Mutations in a nanobody designed against regulator of ribonuclease activity B

The target was regulator of ribonuclease activity B from Pseudomonas: MAILEDLMNQVPTDIDVLISLDAQGDNFNTQRDVDFVFYAKALHQGEAAVGFINDFRFGTAKLETVSEEQHRILVTIHSQITQEVILCLSGYMACLARLFDLDYDGWGCIAQRPT

The starting nanobody, numbered sequentially along its chain, was: QVQLVESGGGLVQPGGSLRLSCVASGFSSSRFSYLSFGWFRQAPGKEREGLSRIYRGRRGTTSYSDSVKGRFTISRDNAKNTVYLQMNSLKPEDTAVYYCARRIGAGPGGPELYYWGQGTQVTVSS

Predicted complex (target, then binder):
Amino acid sequence: MAILEDLMNQVPTDIDVLISLDAQGDNFNTQRDVDFVFYAKALHQGEAAVGFINDFRFGTAKLETVSEEQHRILVTIHSQITQEVILCLSGYMACLARLFDLDYDGWGCIAQRPT
Amino acid sequence: QVQLVESGGGLVQPGGSLRLSCVASGFSSSRFSYLSFGWFRQAPGKEREGLSRIYRGRRGTTSYSDSVKGRFTISRDNAKNTVYLQMNSLKPEDTAVYYCARRIGAGPGGPELYYWGQGTQVTVSS
């Protein structure tokens, strides 16, 4: 089952990002811009995904054509990165990728140290 | 536990070809197929330069820097947990240590968002 396999494989990848940010001293409860990255082969697929995300104000989506067959979609959400929040957001992004026929590349942010 | 081991480097004349291999241990072939990999290089006195990336997923999307586009080809064999870099039309300026890397995440971040291999030397010289 393709989407279940995607979701199951995304969890350890999300945890790898959290481990890396924790090693940098990140405070997971601090709000920050979190970037989720997708690629589309066809421009219309990217435009549909961007339109959906921006219309429902789930986050801010931007589209950039990298080449004729590669269109990058950057979705920015201002959020904390506690594990439960990230697993939900990243899982939703994996589902969106399947729905819009995109490649979900994962997420990242700039580490937020305690003040 | 997870390791990336490069091989296939060496000395080659200008215009020649080499094929680098990167074996990723610590993953099943199913898990390996959900990972994105890249090739980087670092010449003496220069910053590490991204060359090529192969994205996860069935689409097999690849990308290349302008410096190697048309000469280098990234590929993967998920059954062997291996990523390749085919390097053709090699030039003296391609001389560097070549690294395989696995991207942990995406978006902003530095070298700490990669797991790096140990590197393999490529020397292009008469």
């Amino acid at each position: 089952m393709a989407i279940l396999e995607d979701l199951m494989n995304q969890v350890p990848t999300d945890i790898d990002v959290l481990i890396s940010l924790d090693a940098q001293g990140d405070n997971f409860n601090t709000q920050r811009d979190v970037d989720f990255v997708f690629y589309a082969k066809a421009l219309h697929q990217g435009e549909a995904a961007v339109g959906f995300i921006n219309d429902f104000r789930f986050g801010t989506a931007k589209l950039e054509t990298v080449s004729e067959e590669q269109h990058r979609i950057l979705v920015t959400i201002h959020s904390q990165i506690t594990q439960e929040v990230i697993l939900c957001l990243s899982g939703y992004m994996a589902c969106l990728a399947r729905l819009f026929d995109l490649d979900y590349d994962g997420w990242g942010c700039i580490a937020q140290r305690p003040t | 536990q997870v390791q990336l081991v490069e091989s296939g480097g060496g000395l080659v004349q200008p215009g020649g070809s080499l094929r680098l291999s990167c074996v990723a241990s610590g993953f099943s072939s199913s898990r390996f197929s959900y990972l994105s990999f890249g090739w980087f290089r670092q010449a003496p006195g220069k910053e590490r330069e991204g060359l090529s990336r192969i994205y996860r997923g069935r689409r097999g999307t690849t990308s290349y820097s302008d410096s190697v586009k048309g000469r280098f080809t990234i590929s993967r064999d998920n059954a062997k947990n291996t990523v390749y870099l085919q390097m053709n039309s090699l030039k003296p300026e391609d001389t560097a240590v070549y690294y395989c890397a696995r991207r942990i995440g995406a978006g902003p971040g530095g070298p700490e968002l990669y797991y790096w291999g140990q590197g393999t030397q490529v020397t292009v010289s008469s």

None of these binders was made or assayed; all structures and outcomes were computed.

In trial 1, applying Y34I and T61V was predicted to weaken binding. Binder Tyr34 had packed against target Glu5, Asp6 and Asn9 and hydrogen-bonded to Asp6, while binder Thr61 had hydrogen-bonded to target Asp103. The variant could not be placed reliably, but losing both hydroxyl groups was a plausible cause.

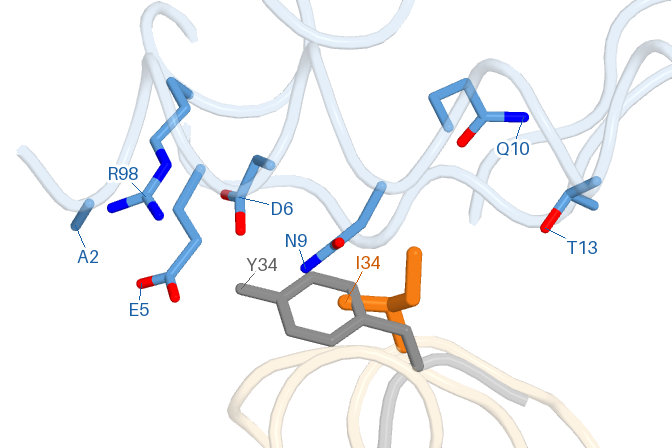
Y34I, with the old side chain gray, the new one orange and target residues, including Glu5, Asp6 and Asn9, blue. Only one of the repeated predictions is pictured each time, with dashes for its possible hydrogen bonds; the description keeps to bonds found in a majority of the models.

In trial 2, the predicted effect of I104V on binding was neutral. The smaller valine lay against target Asp16 and Val17 as isoleucine had, so the extra carbon seemed dispensable. The starting design was retained.

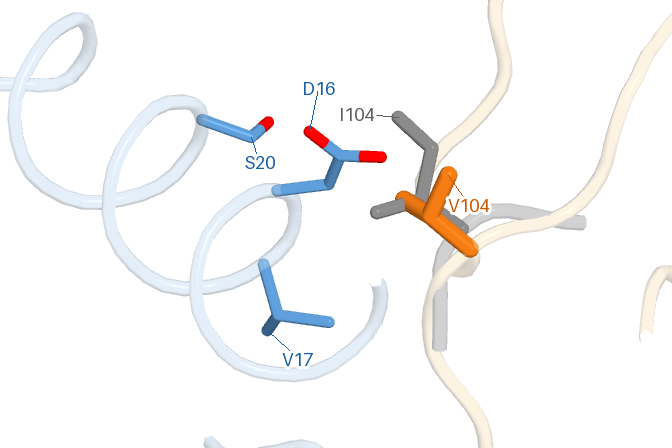
I104V beside target Asp16, Val17 and Ser20.

As for S30Q in trial 3, the binder was expected to bind about as well as before. Glutamine simply reproduced serine's hydrogen bond to target Glu5, and the mutation was not kept.

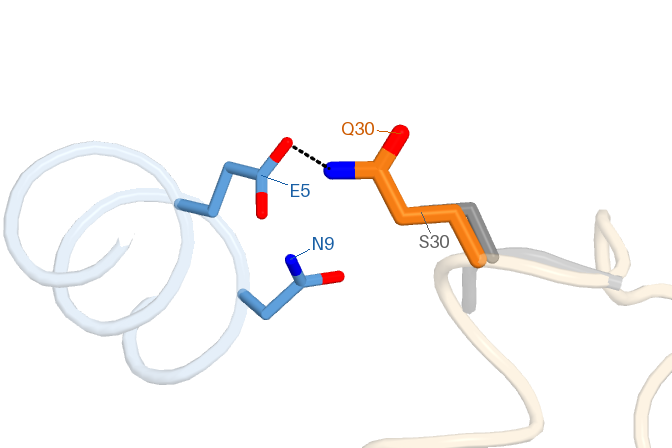
S30Q beside target Glu5 and Asn9.

When R31Y and P111D were applied in trial 4, modelled binding strengthened. Binder Arg31 had hydrogen-bonded to target Thr13 and the Asn9 backbone while resting on Pro12. Tyrosine instead packed against both Pro12 and Thr13, a helical surface that may suit a flat ring. Binder Asp111 grazed target Arg72, where proline had made no lasting contact, and binder Ser30 gained a hydrogen bond to target Asn9. This became the best design so far, though neither mutation could be credited alone.

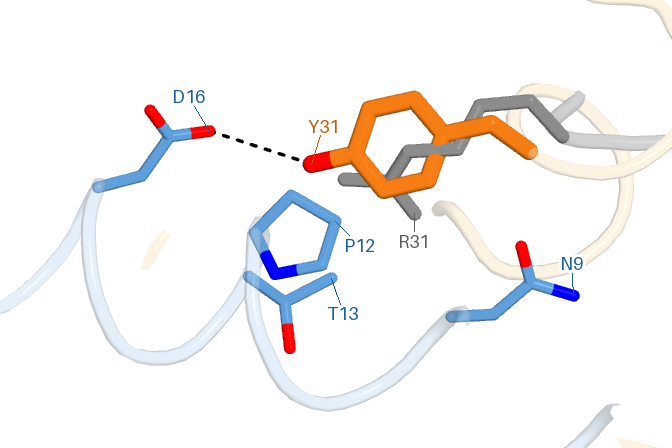
R31Y beside target Asn9, Pro12, Thr13 and Asp16.

In trial 5, the computed effect of A106W on binding was detrimental. Binder Ala106 had formed backbone hydrogen bonds with target Trp107 and Gly108. Tryptophan reached target Tyr39 and bonded to the Asp105 backbone, but lost the Gly108 bond, and binder Pro108 shifted from target Asp35 and Leu74 to Ile110. The bulky ring probably disturbed the loop's fit along the target strand.

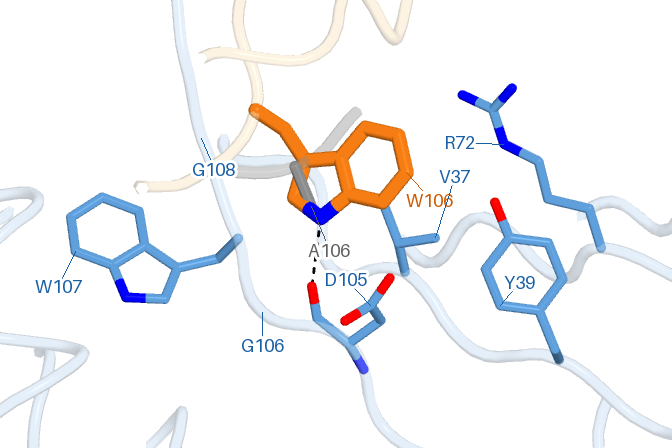
A106W beside target Val37, Tyr39, Trp107 and Gly108.

With R58T, G109E and L113F in trial 6, the binder ended up with far worse predicted binding. Binder Thr58 lost arginine's salt bridge to target Asp101, and binder Glu109 lost glycine's light contact with target Cys109 and Ile110. Binder Phe113 reached target Leu21, apparently without compensating.

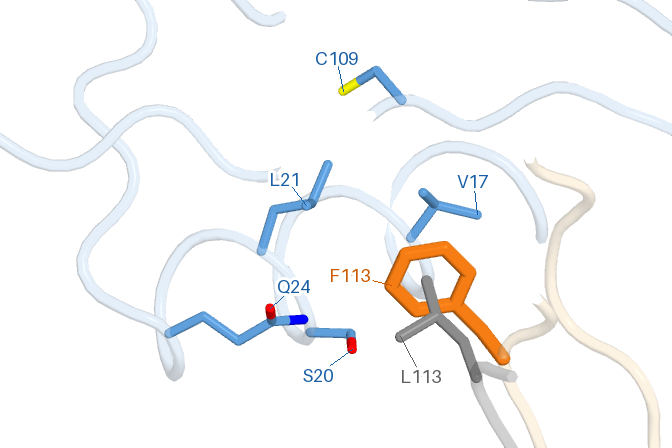
L113F beside target Ser20, Leu21 and Gln24.

Applying G109I in trial 7 was expected to weaken binding. Isoleucine added packing against target Asp35 and Ile110, while binder Ser30 lost its bond to target Asn9. Covering an acidic group with a nonpolar side chain may have cost more than the packing returned.

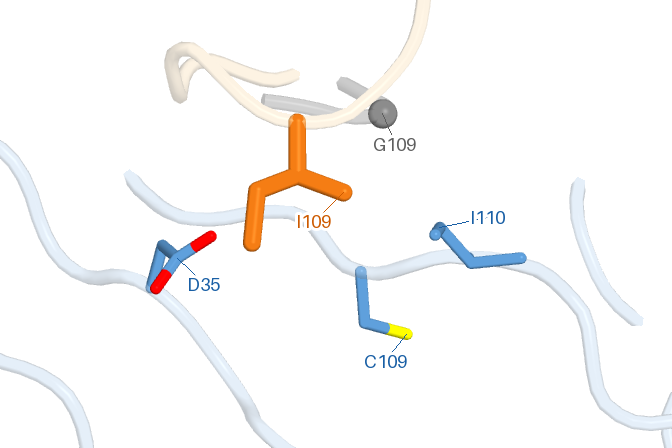
G109I beside target Asp35, Cys109 and Ile110.

In trial 8, the joint effect of Y34L, R58E and I104Y on predicted binding was unfavorable. Binder Leu34 kept contact with target Asn9 but not Asp6, and binder Tyr104 with target Asp16 but not Val17. Binder Glu58 gave up the salt bridge to target Asp101 and brought a negative charge near target Asp103. Any of these changes could have contributed.

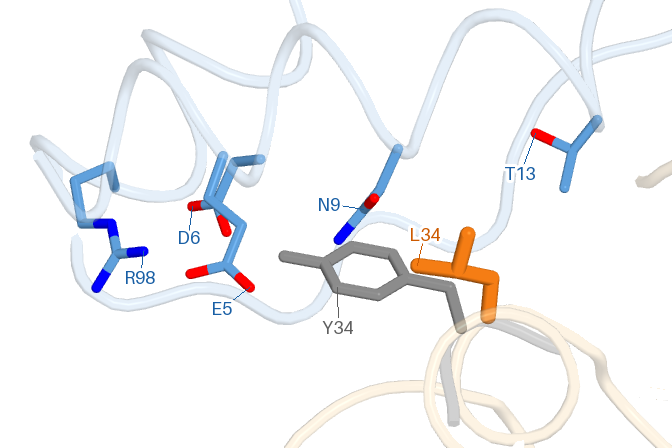
Y34L beside target Glu5, Asp6 and Asn9.

As for R102H in trial 9, the binder was predicted to bind far worse. Binder Arg102 had formed a salt bridge with target Asp16, which the shorter, mostly neutral histidine was unlikely to sustain. No dependable model of the new complex emerged.

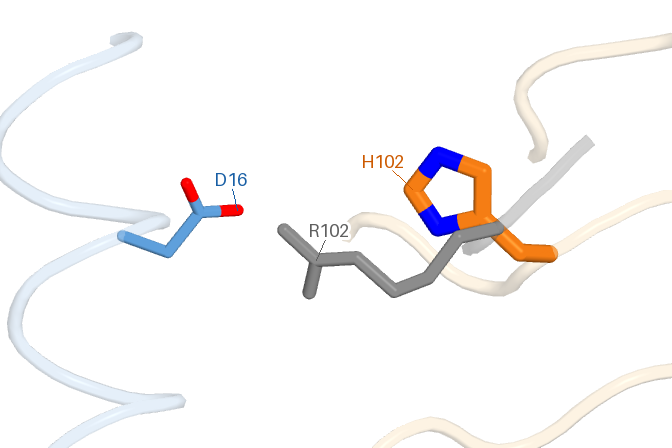
R102H beside target Asp16.

When S33R and R103I were applied in trial 10, computed binding weakened sharply, and the binder's placement became uncertain. Binder Ser33 had made no stable contact, whereas binder Arg103 had paired with target Asp105. Losing that salt bridge was a likely cause, although harm from the new arginine could not be excluded.

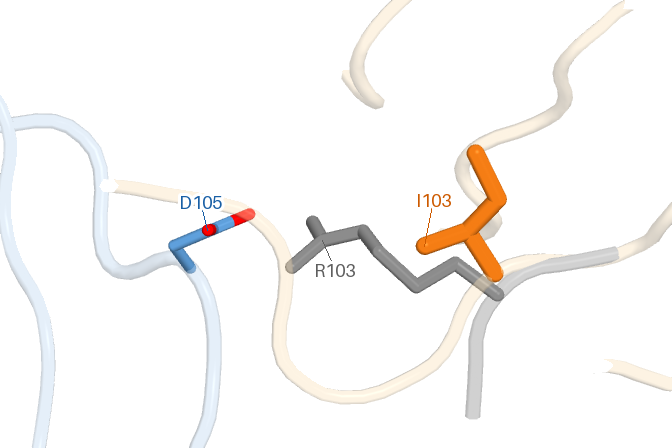
R103I beside target Asp105, with the variant laid onto the earlier design's pose.

In trial 11, the predicted effect of R56K and G107Q was strongly detrimental, again without a reliable structure. Binder Arg56 had hydrogen-bonded to target Gln10 and the Tyr104 backbone, a bridge that lysine's single amine might not span. Binder Gly107 had brushed target Val37 and Arg72, where glutamine may have lacked room.

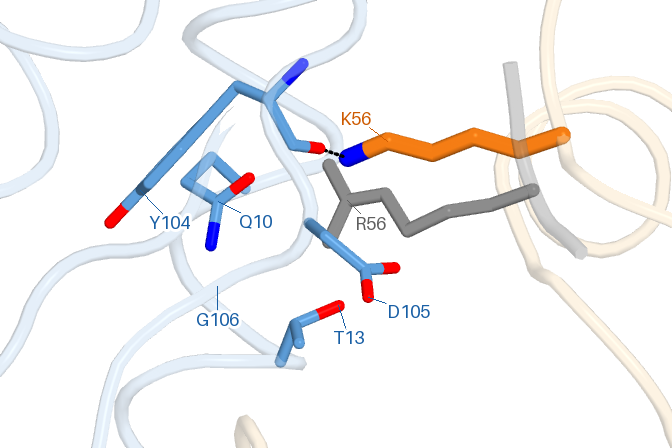
R56K beside target Gln10, Tyr104 and Asp105.

With Y55G, G105K and G109R in trial 12, the binder ended up with far better predicted binding. Both original glycines had only skimmed the target. Binder Lys105 now lay along target Val17, Leu21 and Gly108 and hydrogen-bonded to the Cys109 backbone. Binder Arg109 formed salt bridges with target Asp33 and Asp35 and rested on Ile110, suggesting that this acidic patch suited a positive charge better than glutamate or isoleucine. Binder position 55 stayed marginal. All three mutations were carried forward, their separate contributions unresolved.

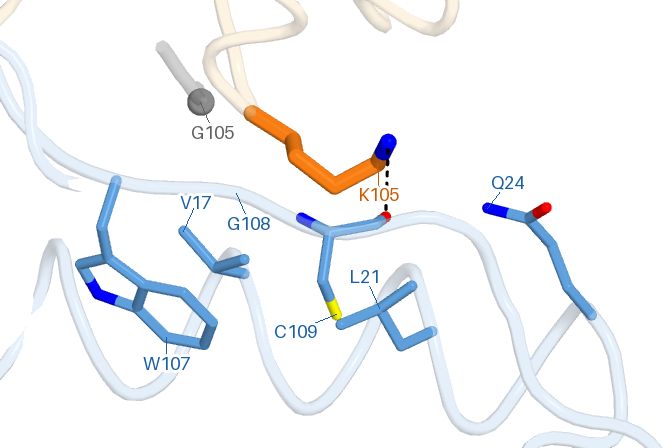
G105K beside target Val17, Leu21, Gly108 and Cys109.

Applying S30N, Y31I and D111L in trial 13 was predicted to weaken binding greatly. Binder Tyr31 had by now acquired a hydrogen bond to target Asp16, which isoleucine could not make, and its packing moved from target Pro12 and Thr13 to Asn9 and Pro12. Binder Leu111 lost aspartate's contact with target Ile110, while binder Asn30 remained as peripheral as serine.

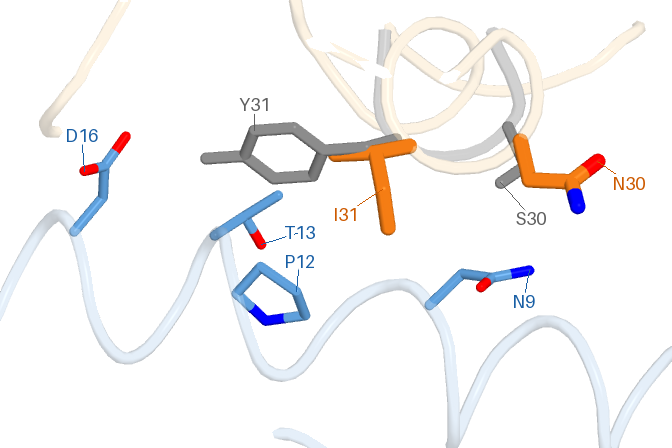
Y31I and S30N beside target Asn9, Pro12, Thr13 and Asp16.

In trial 14, the modelled effect of L35Y and L113F on binding was strongly unfavorable. Binder Tyr35 packed against target Thr13 and hydrogen-bonded to Asp16, taking over both contacts from binder Tyr31. Binder Phe113 lost leucine's faint contacts with target Ser20 and Gln24, and binder Asp111 left target Ile110.

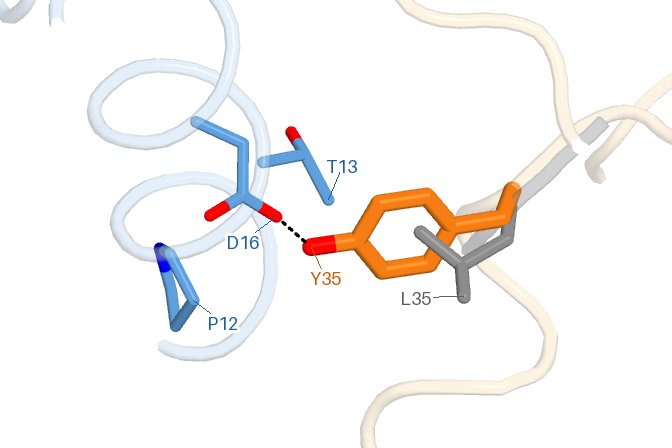
L35Y beside target Pro12, Thr13 and Asp16.

As for L113F alone in trial 15, predicted binding was again far worse, so this mutation could account for the preceding result. Phenylalanine found no stable partner, binder Asp111 again left target Ile110, and binder Tyr31 lost its bond to target Asp16. The ring may have reshaped the loop, but the contacts did not fully explain so large a loss.

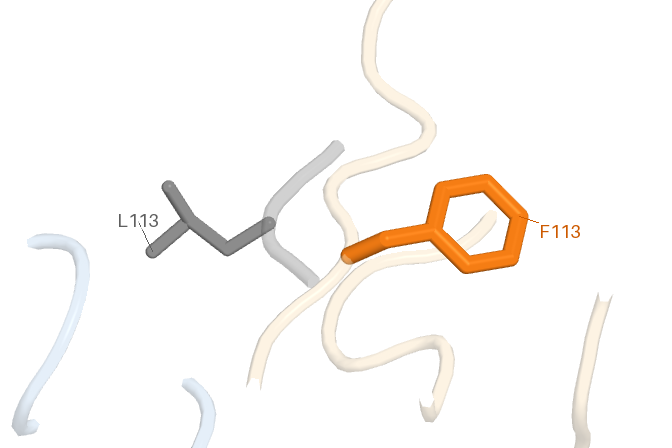
L113F, with the old binder laid onto the new pose and no target residue close enough to draw.

When R59S and K105G were applied in trial 16, expected binding fell steeply. Binder Ser59 still touched target Lys41 but replaced arginine's salt bridge to target Asp103 with a hydrogen bond. Restoring binder Gly105 removed the packing against target Val17, Leu21 and Gly108 and the bond to the Cys109 backbone. Either shortened side chain could have been responsible.

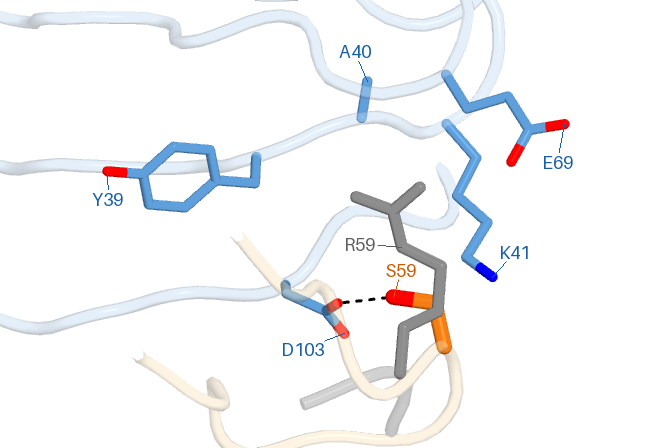
R59S beside target Tyr39, Lys41 and Asp103.

In trial 17, the predicted effect of L35Y alone was favorable, giving a new best design so far. Where leucine had only grazed target Thr13, tyrosine packed against it and hydrogen-bonded to Asp16. Binder Tyr31 ceded those contacts and settled on target Asn9, while binder Phe27 gained packing against target Pro12 and Asp16. Broader aromatic coverage of this helix probably supplied a benefit that L113F had masked in trial 14.

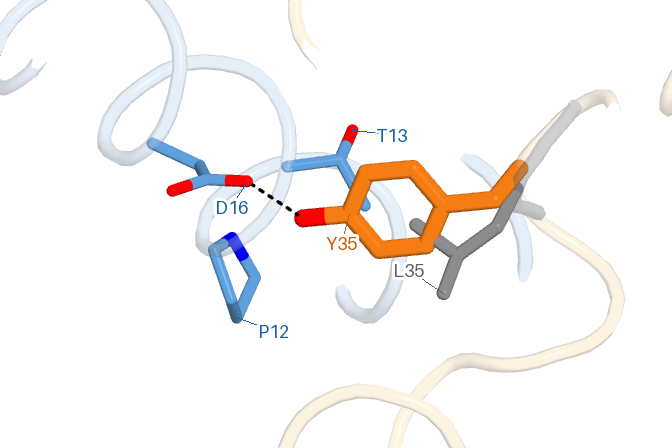
L35Y beside target Pro12, Thr13 and Asp16.

With R56H in trial 18, the binder ended up with far worse computed binding. Histidine kept the bond to the target Tyr104 backbone but lost those to target Gln10 and Asp105. Binder Phe27 also left target Pro12 and Asp16. Together with trial 11, this suggested that the site needed arginine's reach and multiple hydrogen-bond donors.

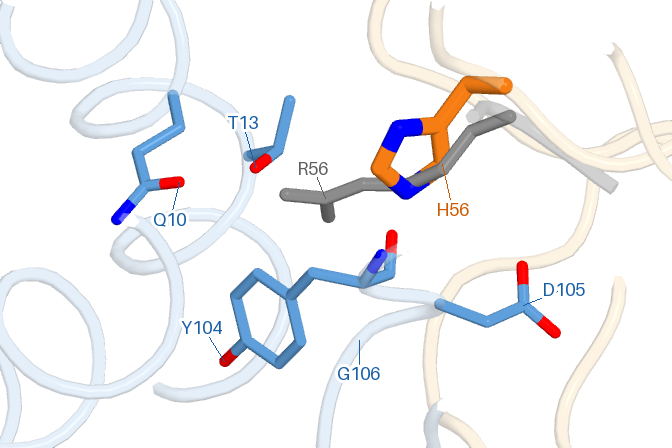
R56H beside target Gln10, Tyr104 and Asp105.

The best design overall came from trial 17 and carried R31Y, L35Y, Y55G, G105K, G109R and P111D. It had a confidently modelled interface and was predicted to bind far better than the start. Its sequence was: QVQLVESGGGLVQPGGSLRLSCVASGFSSSYFSYYSFGWFRQAPGKEREGLSRIGRGRRGTTSYSDSVKGRFTISRDNAKNTVYLQMNSLKPEDTAVYYCARRIKAGPRGDELYYWGQGTQVTVSS

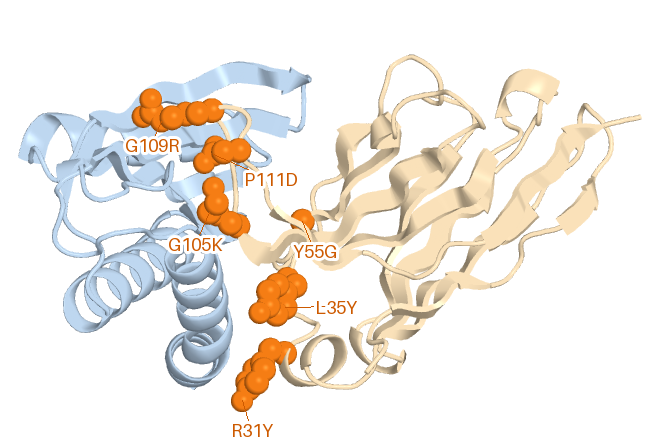
The final complex, with the target pale blue, the binder pale orange and the side chains that differ from the start as orange spheres.

Overall, the predictions favored long, positively charged side chains facing the target's acidic residues. Binder Arg58 and Arg59 engaged target Asp101 and Asp103, binder Arg102 met target Asp16, binder Arg103 met target Asp105, and binder Arg109 met target Asp33 and Asp35. Binder Arg56 bridged target Gln10 and Tyr104, while binder Lys105 combined nonpolar packing with a hydrogen bond to the target backbone. The predictions also favored aromatic residues at binder positions 27, 31, 34 and 35 along the helical surface from target Asp6 to Asp16, and a small residue at binder position 106 for backbone pairing with target Trp107. They disfavored histidine in place of binder Arg56 or Arg102, tryptophan at 106, isoleucine at 109 and phenylalanine at 113, even where such mutations added contacts.